Biochemist: The target is shikimate kinase from Eubacteriales: MKNIVLVGFMGSGKTTIGRLLSSAFTLDFLDTDALIEEKEQVSISDIFKYKGESYFRQSETNVLKSLLDEEKHSIILSTGGGMVLKDENVKLMKEIGMVIYLSASPQTIALRLENDTTRPLLEGKDKLEFITKLLEDRQKFYKNAADYIIHTDDKSLEEIIKEVEGIYEKTNGN

The starting binder is this nanobody, with residues numbered sequentially along each chain: QVQLQESGGGLVQAGGSLRLSCAASGNNFSFDDGGWYRQAPGKEREFVAAIFIGGVTLYADSVKGRFTISRDNAKNTVYLQMNSLKPEDTAVYYCASGLHYYWGQGTQVTVSS

In silico complex, binder last:
């Protein structure tokens, strides 16, 4: 089975959809943030606070290189929202597998992040406007990274599974 | 350790201008997303402006048309050009790194009138 790499904004459903696709296609589910936390033995927030953003971005690249060096097969890889900001990471992800952008509207993302108080820029009554502008800024990076785009707002999980099946049929040339 | 350092604050008369700068130091070499917040005495901290890594900007309604956020990637610096200053702009201005938990120490802006 060809590997799947999920990219998308925070709150786009990468973890939830990724785990369901893992079950549907019998793929091992991996998460780059979880792999970094396991290696570092601290949370992502603590890495930013104590080691800095540059260290974290290098940790993201190192995880991708490690997965390639191990020649991992039959996986679905969920990636952090900032993974696509570095061109080297985009190249590595495309070598790992099919890159699928899980696209959601700003309204859906804002609803999913409704109770998230861990980030200063998400506080206050202008959360939807902020998410809209940030997603506008990020969308070109996700589209640049992606081999395929799945719009998730109005779809059941079964419909998303069928779209991924269709992508496999096109890629495998059966 | 990442440190953000603001500069450019001071005392200015209403209608005047100031330019704030925020430089990052330590092992963190760049702003992903840059932002400015401000806090007046006895008030909650409020959003002023943001410039995202892809170039999109966002402003609070109270400063639109008067303030301009910009960045210089070569200097790893984010700027806030503040024109047509009003007494209600008086506050400590804090630089923030986008969606991350980095804050500067703040710079005082006082607009007299």
């Amino acid at each position: 089975m060809k590997n799947i790499v999920l990219v998308g904004f925070m709150g786009s459903g990468k973890t939830t959809i990724g785990r369901l696709l893992s079950s549907a296609f019998t793929l091992d589910f991996l998460d780059t943030d979880a792999l970094i936390e396991e290696k570092e033995q601290v949370s992502i927030s603590d890495i930013f606070k104590y080691k800095g953003e540059s260290y974290f971005r290098q940790s993201e690249t190192n995880v991708l290189k490690s997965l390639l060096d191990e020649e991992k097969h039959s996986i679905i890889l969920s990636t952090g929202g900032g993974m696509v900001l570095k061109d080297e990471n985009v190249k590595l992800m495309k070598e790992i597998g099919m890159v699928i952008y899980l696209s959601a509207s700003p309204q859906t993302i804002a609803l999913r992040l409704e109770n998230d108080t861990t980030r200063p820029l998400l506080e206050g009554k202008d959360k939807l406007e902020f998410i809209t502008k940030l997603l506008e800024d990020r969308q070109k990076f996700y589209k640049n990274a992606a081999d395929y785009i799945i719009h998730t707002d109005d779809k059941s999980l079964e419909e998303i599974i069928k779209e991924v099946e269709g992508i496999y049929e096109k890629t495998n040339g059966n | 350790q990442v440190q953000l350092q603001e500069s450019g604050g001071g005392l200015v008369q209403a209608g005047g201008s100031l330019r704030l700068s925020c430089a990052a130091s330590g092992n963190n070499f760049s702003f992903d997303d840059g932002g400015w917040y401000r806090q007046a005495p006895g008030k909650e901290r409020e959003f002023v402006a943001a410039i995202f890594i892809g170039g999109v900007t966002l402003y609070a309604d109270s400063v639109k048309g008067r303030f301009t956020i910009s960045r210089d990637n070569a200097k790893n610096t984010v700027y806030l050009q503040m024109n047509s200053l009003k007494p209600e702009d008086t506050a400590v201005y804090y630089c923030a790194s986008g969606l991350h938990y980095y804050w500067g120490q703040g710079t005082q802006v006082t607009v007299s009138s």

Structural biologist: Every structure and effect on binding here comes from computation, not experiment.

Biochemist: Is G54A+V56T+G98E+Y101F predicted to make the nanobody stickier?

Structural biologist: No, about equally sticky, so the start remains the working design. In CDR2, Ala54 trades a backbone hydrogen bond to target Lys140 for contact with Phe141, while Thr56 adds a hydrogen bond to target Asp137 but leaves Glu136. In CDR3, Glu98 reaches target Phe130 and Phe101 meets Pro120. Gains and losses may cancel.

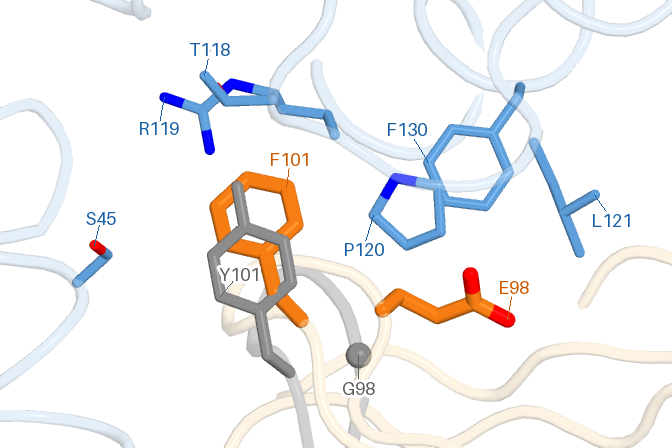
Y101F and G98E near target Pro120 and Phe130, with old side chains gray, new ones orange and target residues blue. The close-ups each come from a single predicted structure, whose polar contacts are dashed; the discussion ignores those that don't recur across predictions.

Biochemist: Would A50V+F52V+G54R be expected to bind better or worse than the working design?

Structural biologist: Far worse, with no reliable placement on the target. The original Phe52, in CDR2, lies against target Phe130, Lys133, Leu134 and Asp137. Valine may be too small for that surface, though the added bulk at binder positions 50 and 54 could also matter.

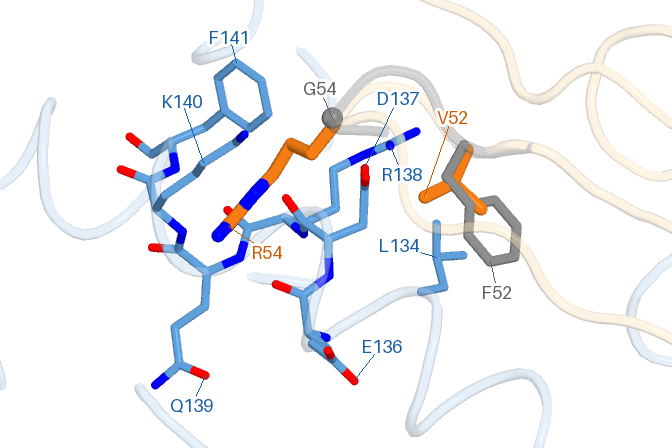
F52V and G54R overlaid on the earlier pose, near target Leu134, Asp137 and Lys140.

Biochemist: Is N27P+D33Q+F52I+Y101F a weaker or stronger partner in the model?

Structural biologist: Much weaker, it appears, and its position is uncertain. Binder residues 27 and 101 had little or no contact to lose. But Gln33, in CDR1, lacks the charge for Asp33's salt bridge to target Arg138, and Ile52 lacks the aromatic ring. Either could be costly.

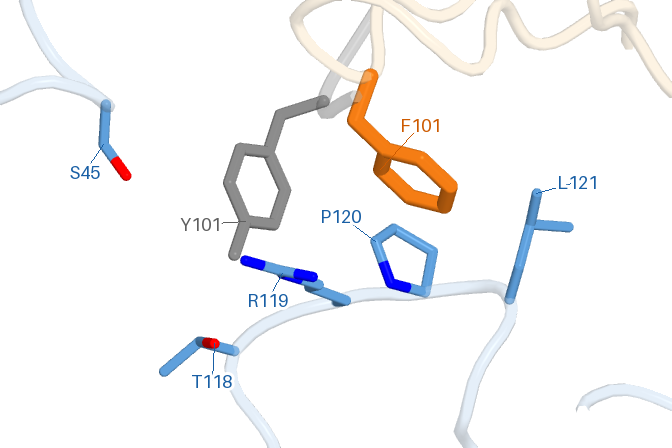
Y101F superimposed on the earlier pose, near target Ser45 and Pro120.

Biochemist: What's F29H+F52D likely to do to binding?

Structural biologist: Likely diminish it greatly; no dependable complex emerges. The binder's Phe29 only grazed target Ser54, so I suspect Asp52, which would put a negative charge beside the target's hydrophobic Phe130 and Leu134 and acidic Asp137.

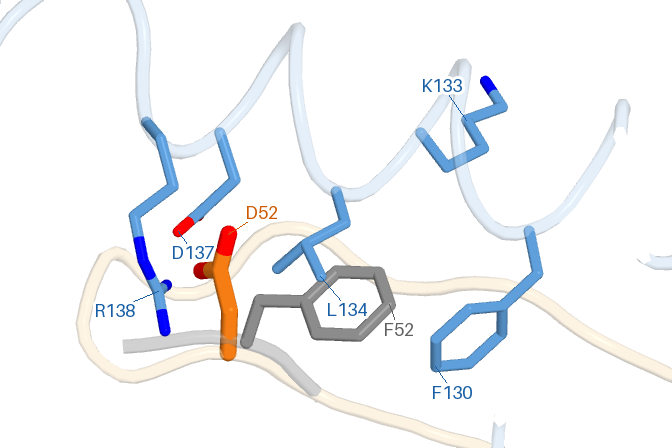
F52D laid onto the earlier pose, beside target Phe130, Leu134 and Asp137.

Biochemist: Is predicted binding preserved in the D33L+Y102N mutant?

Structural biologist: No, it's reduced. Leu33 finds target Leu121 and Phe130 but gives up the Arg138 salt bridge. Asn102 loses the tyrosine's contact with target Phe48 and its hydrogen bond to that backbone, and binder Leu99 leaves target Leu134. The new hydrophobic contacts apparently don't compensate.

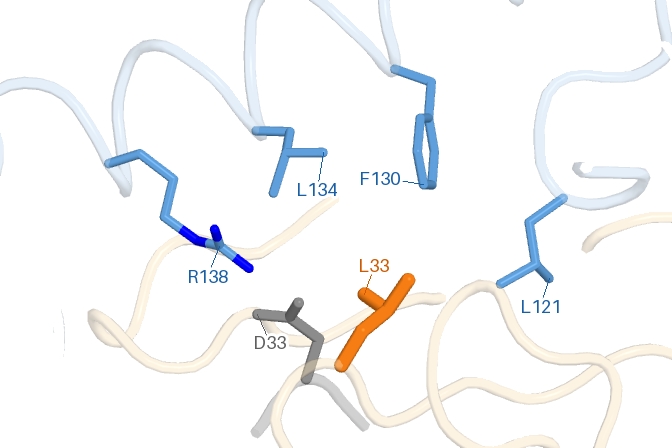
D33L among target Leu121, Phe130, Leu134 and Arg138.

Biochemist: Should F52P+V56R+L58F go into affinity maturation?

Structural biologist: No; it's predicted to undermine binding badly, and the model can't place it with confidence. All these CDR2 positions touched target Lys133. Proline removes the ring and constrains the backbone, arginine brings a like charge near that lysine, and phenylalanine adds bulk. I can't separate their effects.

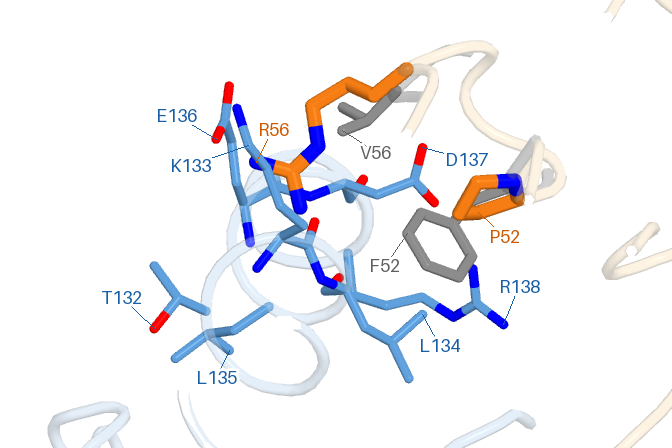
F52P and V56R overlaid on the earlier pose, near target Lys133, Glu136 and Asp137.

Biochemist: Does F52L+G54W+Y101V make the modelled binder stickier?

Structural biologist: No, far less sticky, without a trustworthy binding position. Leu52 stays hydrophobic but can't offer phenylalanine's flat face. Trp54 may also crowd the spot where glycine's backbone bonded to target Asp137 and Lys140. Val101 replaces a residue that hardly met the target.

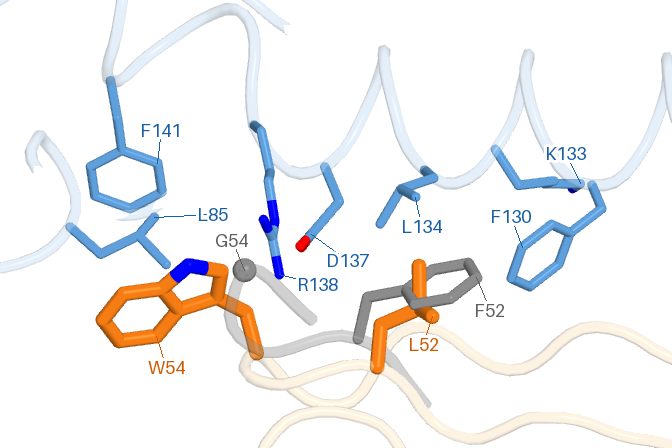
F52L and G54W near target Phe130, Asp137 and Phe141.

Biochemist: Would F29D+I53F bind better or worse, by prediction?

Structural biologist: Better, and it becomes the working design. Where phenylalanine merely brushed the target, Asp29 hydrogen-bonds to its Ser54 and the backbone of Glu53. In CDR2, Phe53 keeps isoleucine's contact with target Leu85, reaches Phe141 and adds a backbone hydrogen bond to Asp137. Both seem to suit their surroundings, one polar and the other largely hydrophobic.

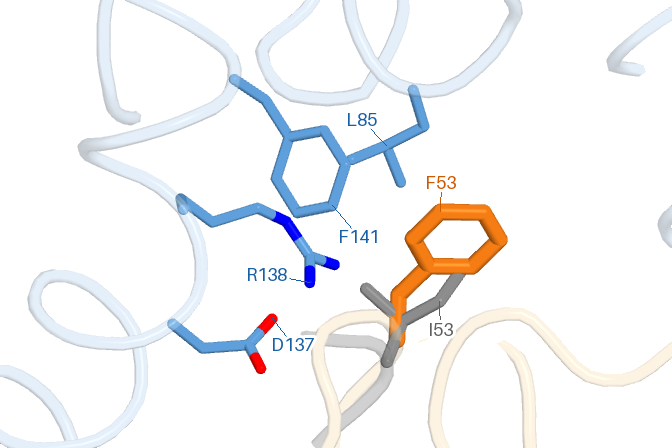
I53F beside target Leu85, Asp137 and Phe141.

Biochemist: Is S30V+D32Y+V56I a weaker or stronger predicted partner?

Structural biologist: Stronger, it appears, so these mutations carry forward too. The binder's Asp32 formed a salt bridge with target Arg57 but sat close to the like-charged Glu53. Tyr32 rests against both and extends to target Leu85, so broader contact without repulsion may outweigh the lost bridge. Val30 remains marginal, and Ile56 keeps valine's contacts.

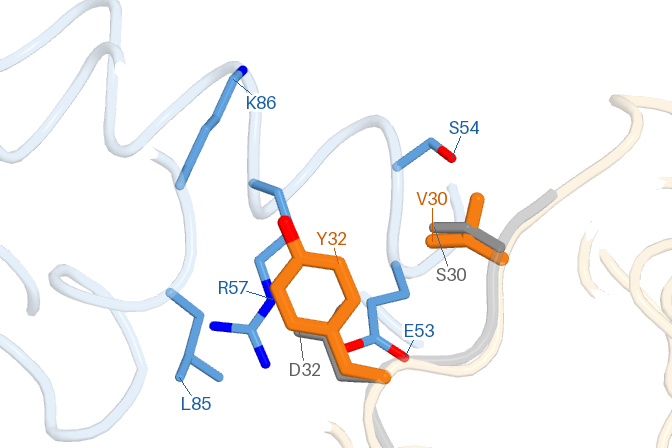
D32Y and S30V near target Glu53, Ser54, Arg57 and Leu85.

Biochemist: What's F31N+F52Y+L99I+Y101F likely to do to binding?

Structural biologist: Likely diminish it. Tyr52 and Ile99 both lose target Phe130, and Ile99 also leaves Leu134 for Arg119. In the working design Tyr101 now hydrogen-bonds to target Arg119 and touches Ser45 and Phe48; Phe101 loses those contacts and shifts to Thr118 and Pro120. Binder residue 31 stays uninvolved. Even conservative swaps seem able to loosen this interface.

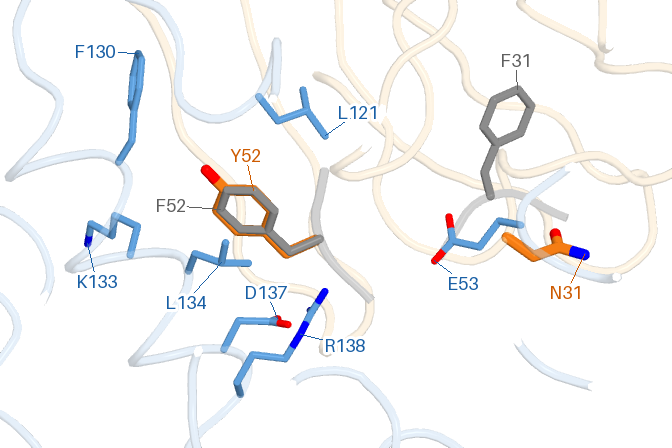
F52Y and F31N with target Glu53, Phe130, Lys133 and Leu134.

Biochemist: Is computed binding preserved with D29S+F52W+F53S+L99M?

Structural biologist: No, it's sharply reduced, and the predicted placement is unreliable. Ser29 may be too short for aspartate's hydrogen bonds, and Ser53 too small to span target Leu85 and Phe141. Trp52 and Met99 also reshape the contact with target Phe130 and Leu134, so no single cause stands out.

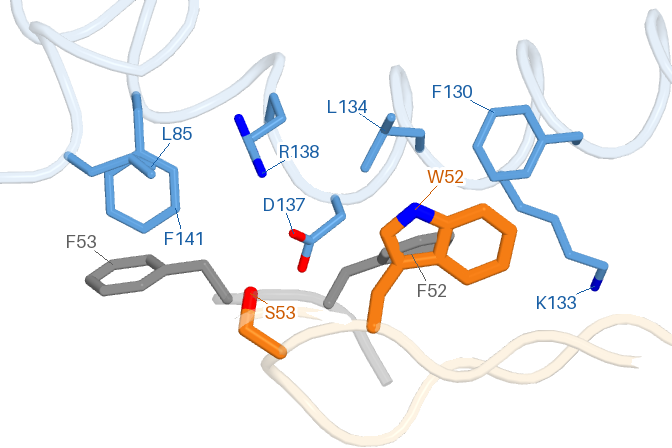
F52W and F53S near target Leu85, Phe130, Leu134 and Phe141.

Biochemist: Should D29N+D33E+F53L go into the maturation round?

Structural biologist: No; it seems to undermine predicted binding severely. Asn29 loses the hydrogen bonds to target Glu53 and Ser54. Leu53 keeps target Leu85 but loses Phe141 and the backbone bond to Asp137. Glu33 retains the Arg138 salt bridge while approaching the target's acidic Glu53, so keeping that bridge evidently isn't enough.

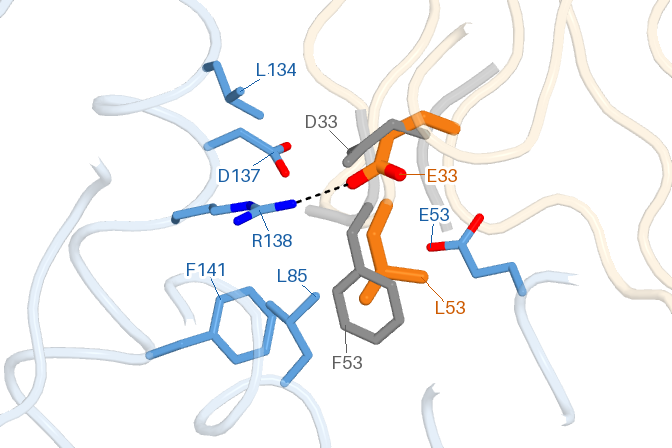
F53L and D33E with target Glu53, Leu85, Arg138 and Phe141.

Biochemist: Is F53L+G55N expected to make it stickier?

Structural biologist: No, less sticky. This time Leu53 retains target Leu85 and Phe141, and both mutated residues still bond to Asp137 through the backbone. Binder Gln1 loses target Tyr50, but the contacts explain little. Leucine may fill the space less well, or the loop may need glycine's flexibility.

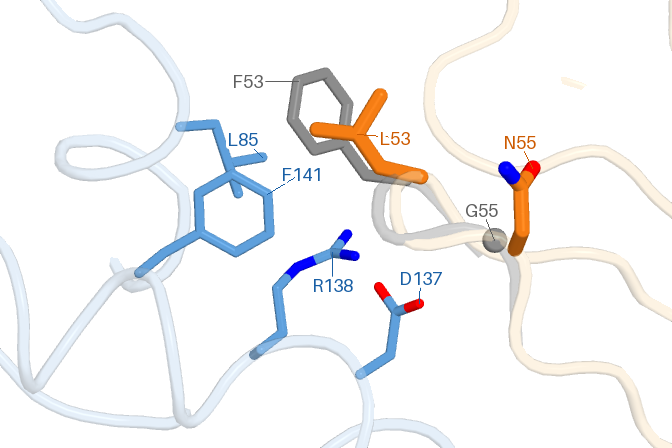
F53L and G55N near target Leu85, Asp137 and Phe141.

Biochemist: Would G54A+L58A+H100F+Y102T be predicted to bind better or worse?

Structural biologist: Better, making it the new working design. In CDR3, Phe100 leaves histidine's partners, target Arg119, Leu121 and Leu122, for Phe130, which the shortened Ala58 no longer touches. Thr102 exchanges contact with target Lys49 for a hydrogen bond to the Phe48 backbone. Ala54 adds target Phe141, and framework Asp61 gains a backbone bond to target Asp126. The aromatic pairing is plausibly helpful, but Ala54 also appeared in a neutral mutant, and no mutation is isolated.

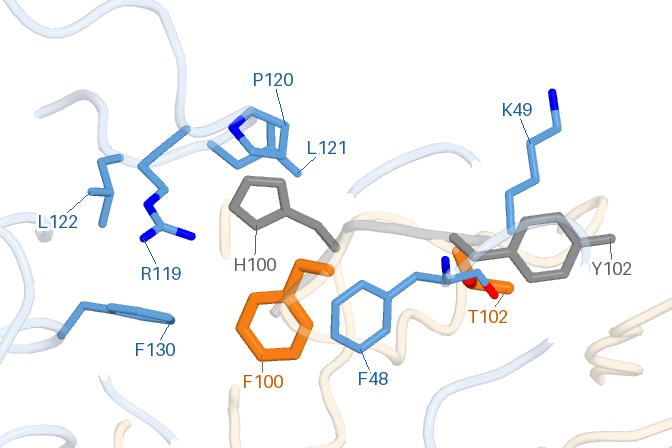
H100F and Y102T near target Phe48, Lys49, Leu121 and Phe130.

Biochemist: Is V30T+I56T+F100N a weaker or stronger partner in the prediction?

Structural biologist: Apparently neither, so the working design stands. Thr30 stays peripheral, and Thr56 again swaps contact with target Glu136 for an extra hydrogen bond to Asp137. Asn100 moves from target Phe130 to Pro120, while binder Tyr101 gains target Ile44 and Arg119 contacts. The ring at binder position 100 therefore looks dispensable, at least in this combination.

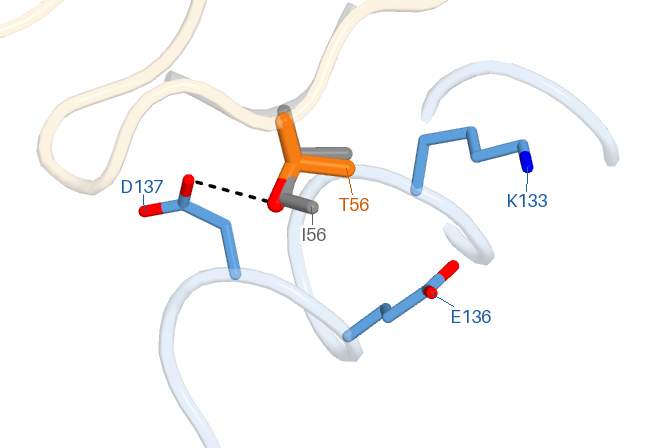
I56T beside target Lys133, Glu136 and Asp137.

Biochemist: What's F52W+I56V+G98L+L99Y likely to do to binding?

Structural biologist: Likely diminish it greatly. Trp52 touches target Leu121 instead of Phe130, while Val56 keeps isoleucine's contacts. Leu98 and Tyr99 meet target Leu121 and Phe48, respectively, but binder Phe100 loses Phe130, Tyr101 loses Phe48, and Asp61 loses its bond to Asp126. The added bulk seems to displace existing contacts.

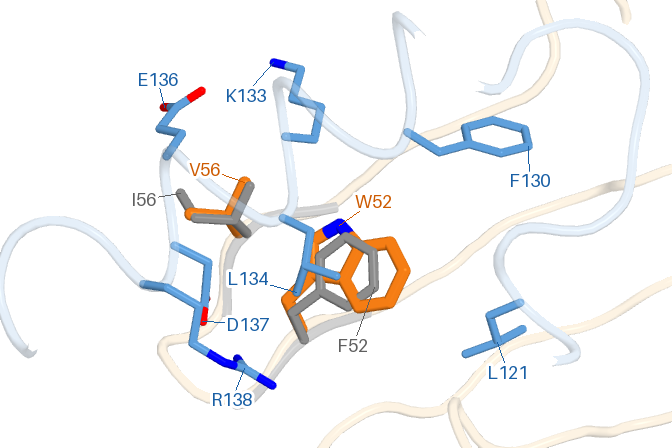
F52W and I56V near target Leu121, Phe130, Lys133 and Asp137.

Biochemist: Which design comes out best overall?

Structural biologist: The one carrying F29D+S30V+D32Y+I53F+G54A+V56I+L58A+H100F+Y102T. It's predicted to bind far better than the start, with a confidently modelled interface.

Its sequence is: QVQLQESGGGLVQAGGSLRLSCAASGNNDVFYDGGWYRQAPGKEREFVAAIFFAGITAYADSVKGRFTISRDNAKNTVYLQMNSLKPEDTAVYYCASGLFYTWGQGTQVTVSS

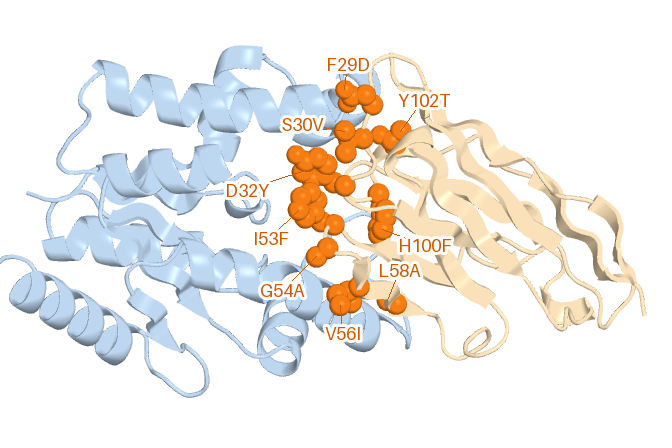
The final complex, with the target pale blue, the binder pale orange and side chains that differ from the start as orange spheres.

Biochemist: So what does this target want from a binder?

Structural biologist: The predictions favor a CDR2 that covers the target's hydrophobic patches while its backbone hydrogen-bonds to Asp137. That means Phe52 against target Phe130 and Leu134, Phe53 against target Leu85 and Phe141, glycine or alanine at binder position 54, and probably Gly55. Binder position 56 accepts valine, isoleucine or threonine.

In CDR1, they favor Asp29 bonding to target Ser54, Tyr32 across target Glu53, Arg57 and Leu85, and Asp33 paired with target Arg138. In CDR3, Tyr101 bonds to target Arg119 and Thr102 to the Phe48 backbone, while position 100 tolerates an aromatic or a polar side chain.

Above all, they argue against replacing the binder's Phe52, since every mutant doing so fares worse, even with another aromatic. They also disfavor altering Asp29 or Asp33, shrinking Phe53, and adding bulk at position 54 or at 98 and 99 together. These mutations all come in combinations, so each preference remains an inference.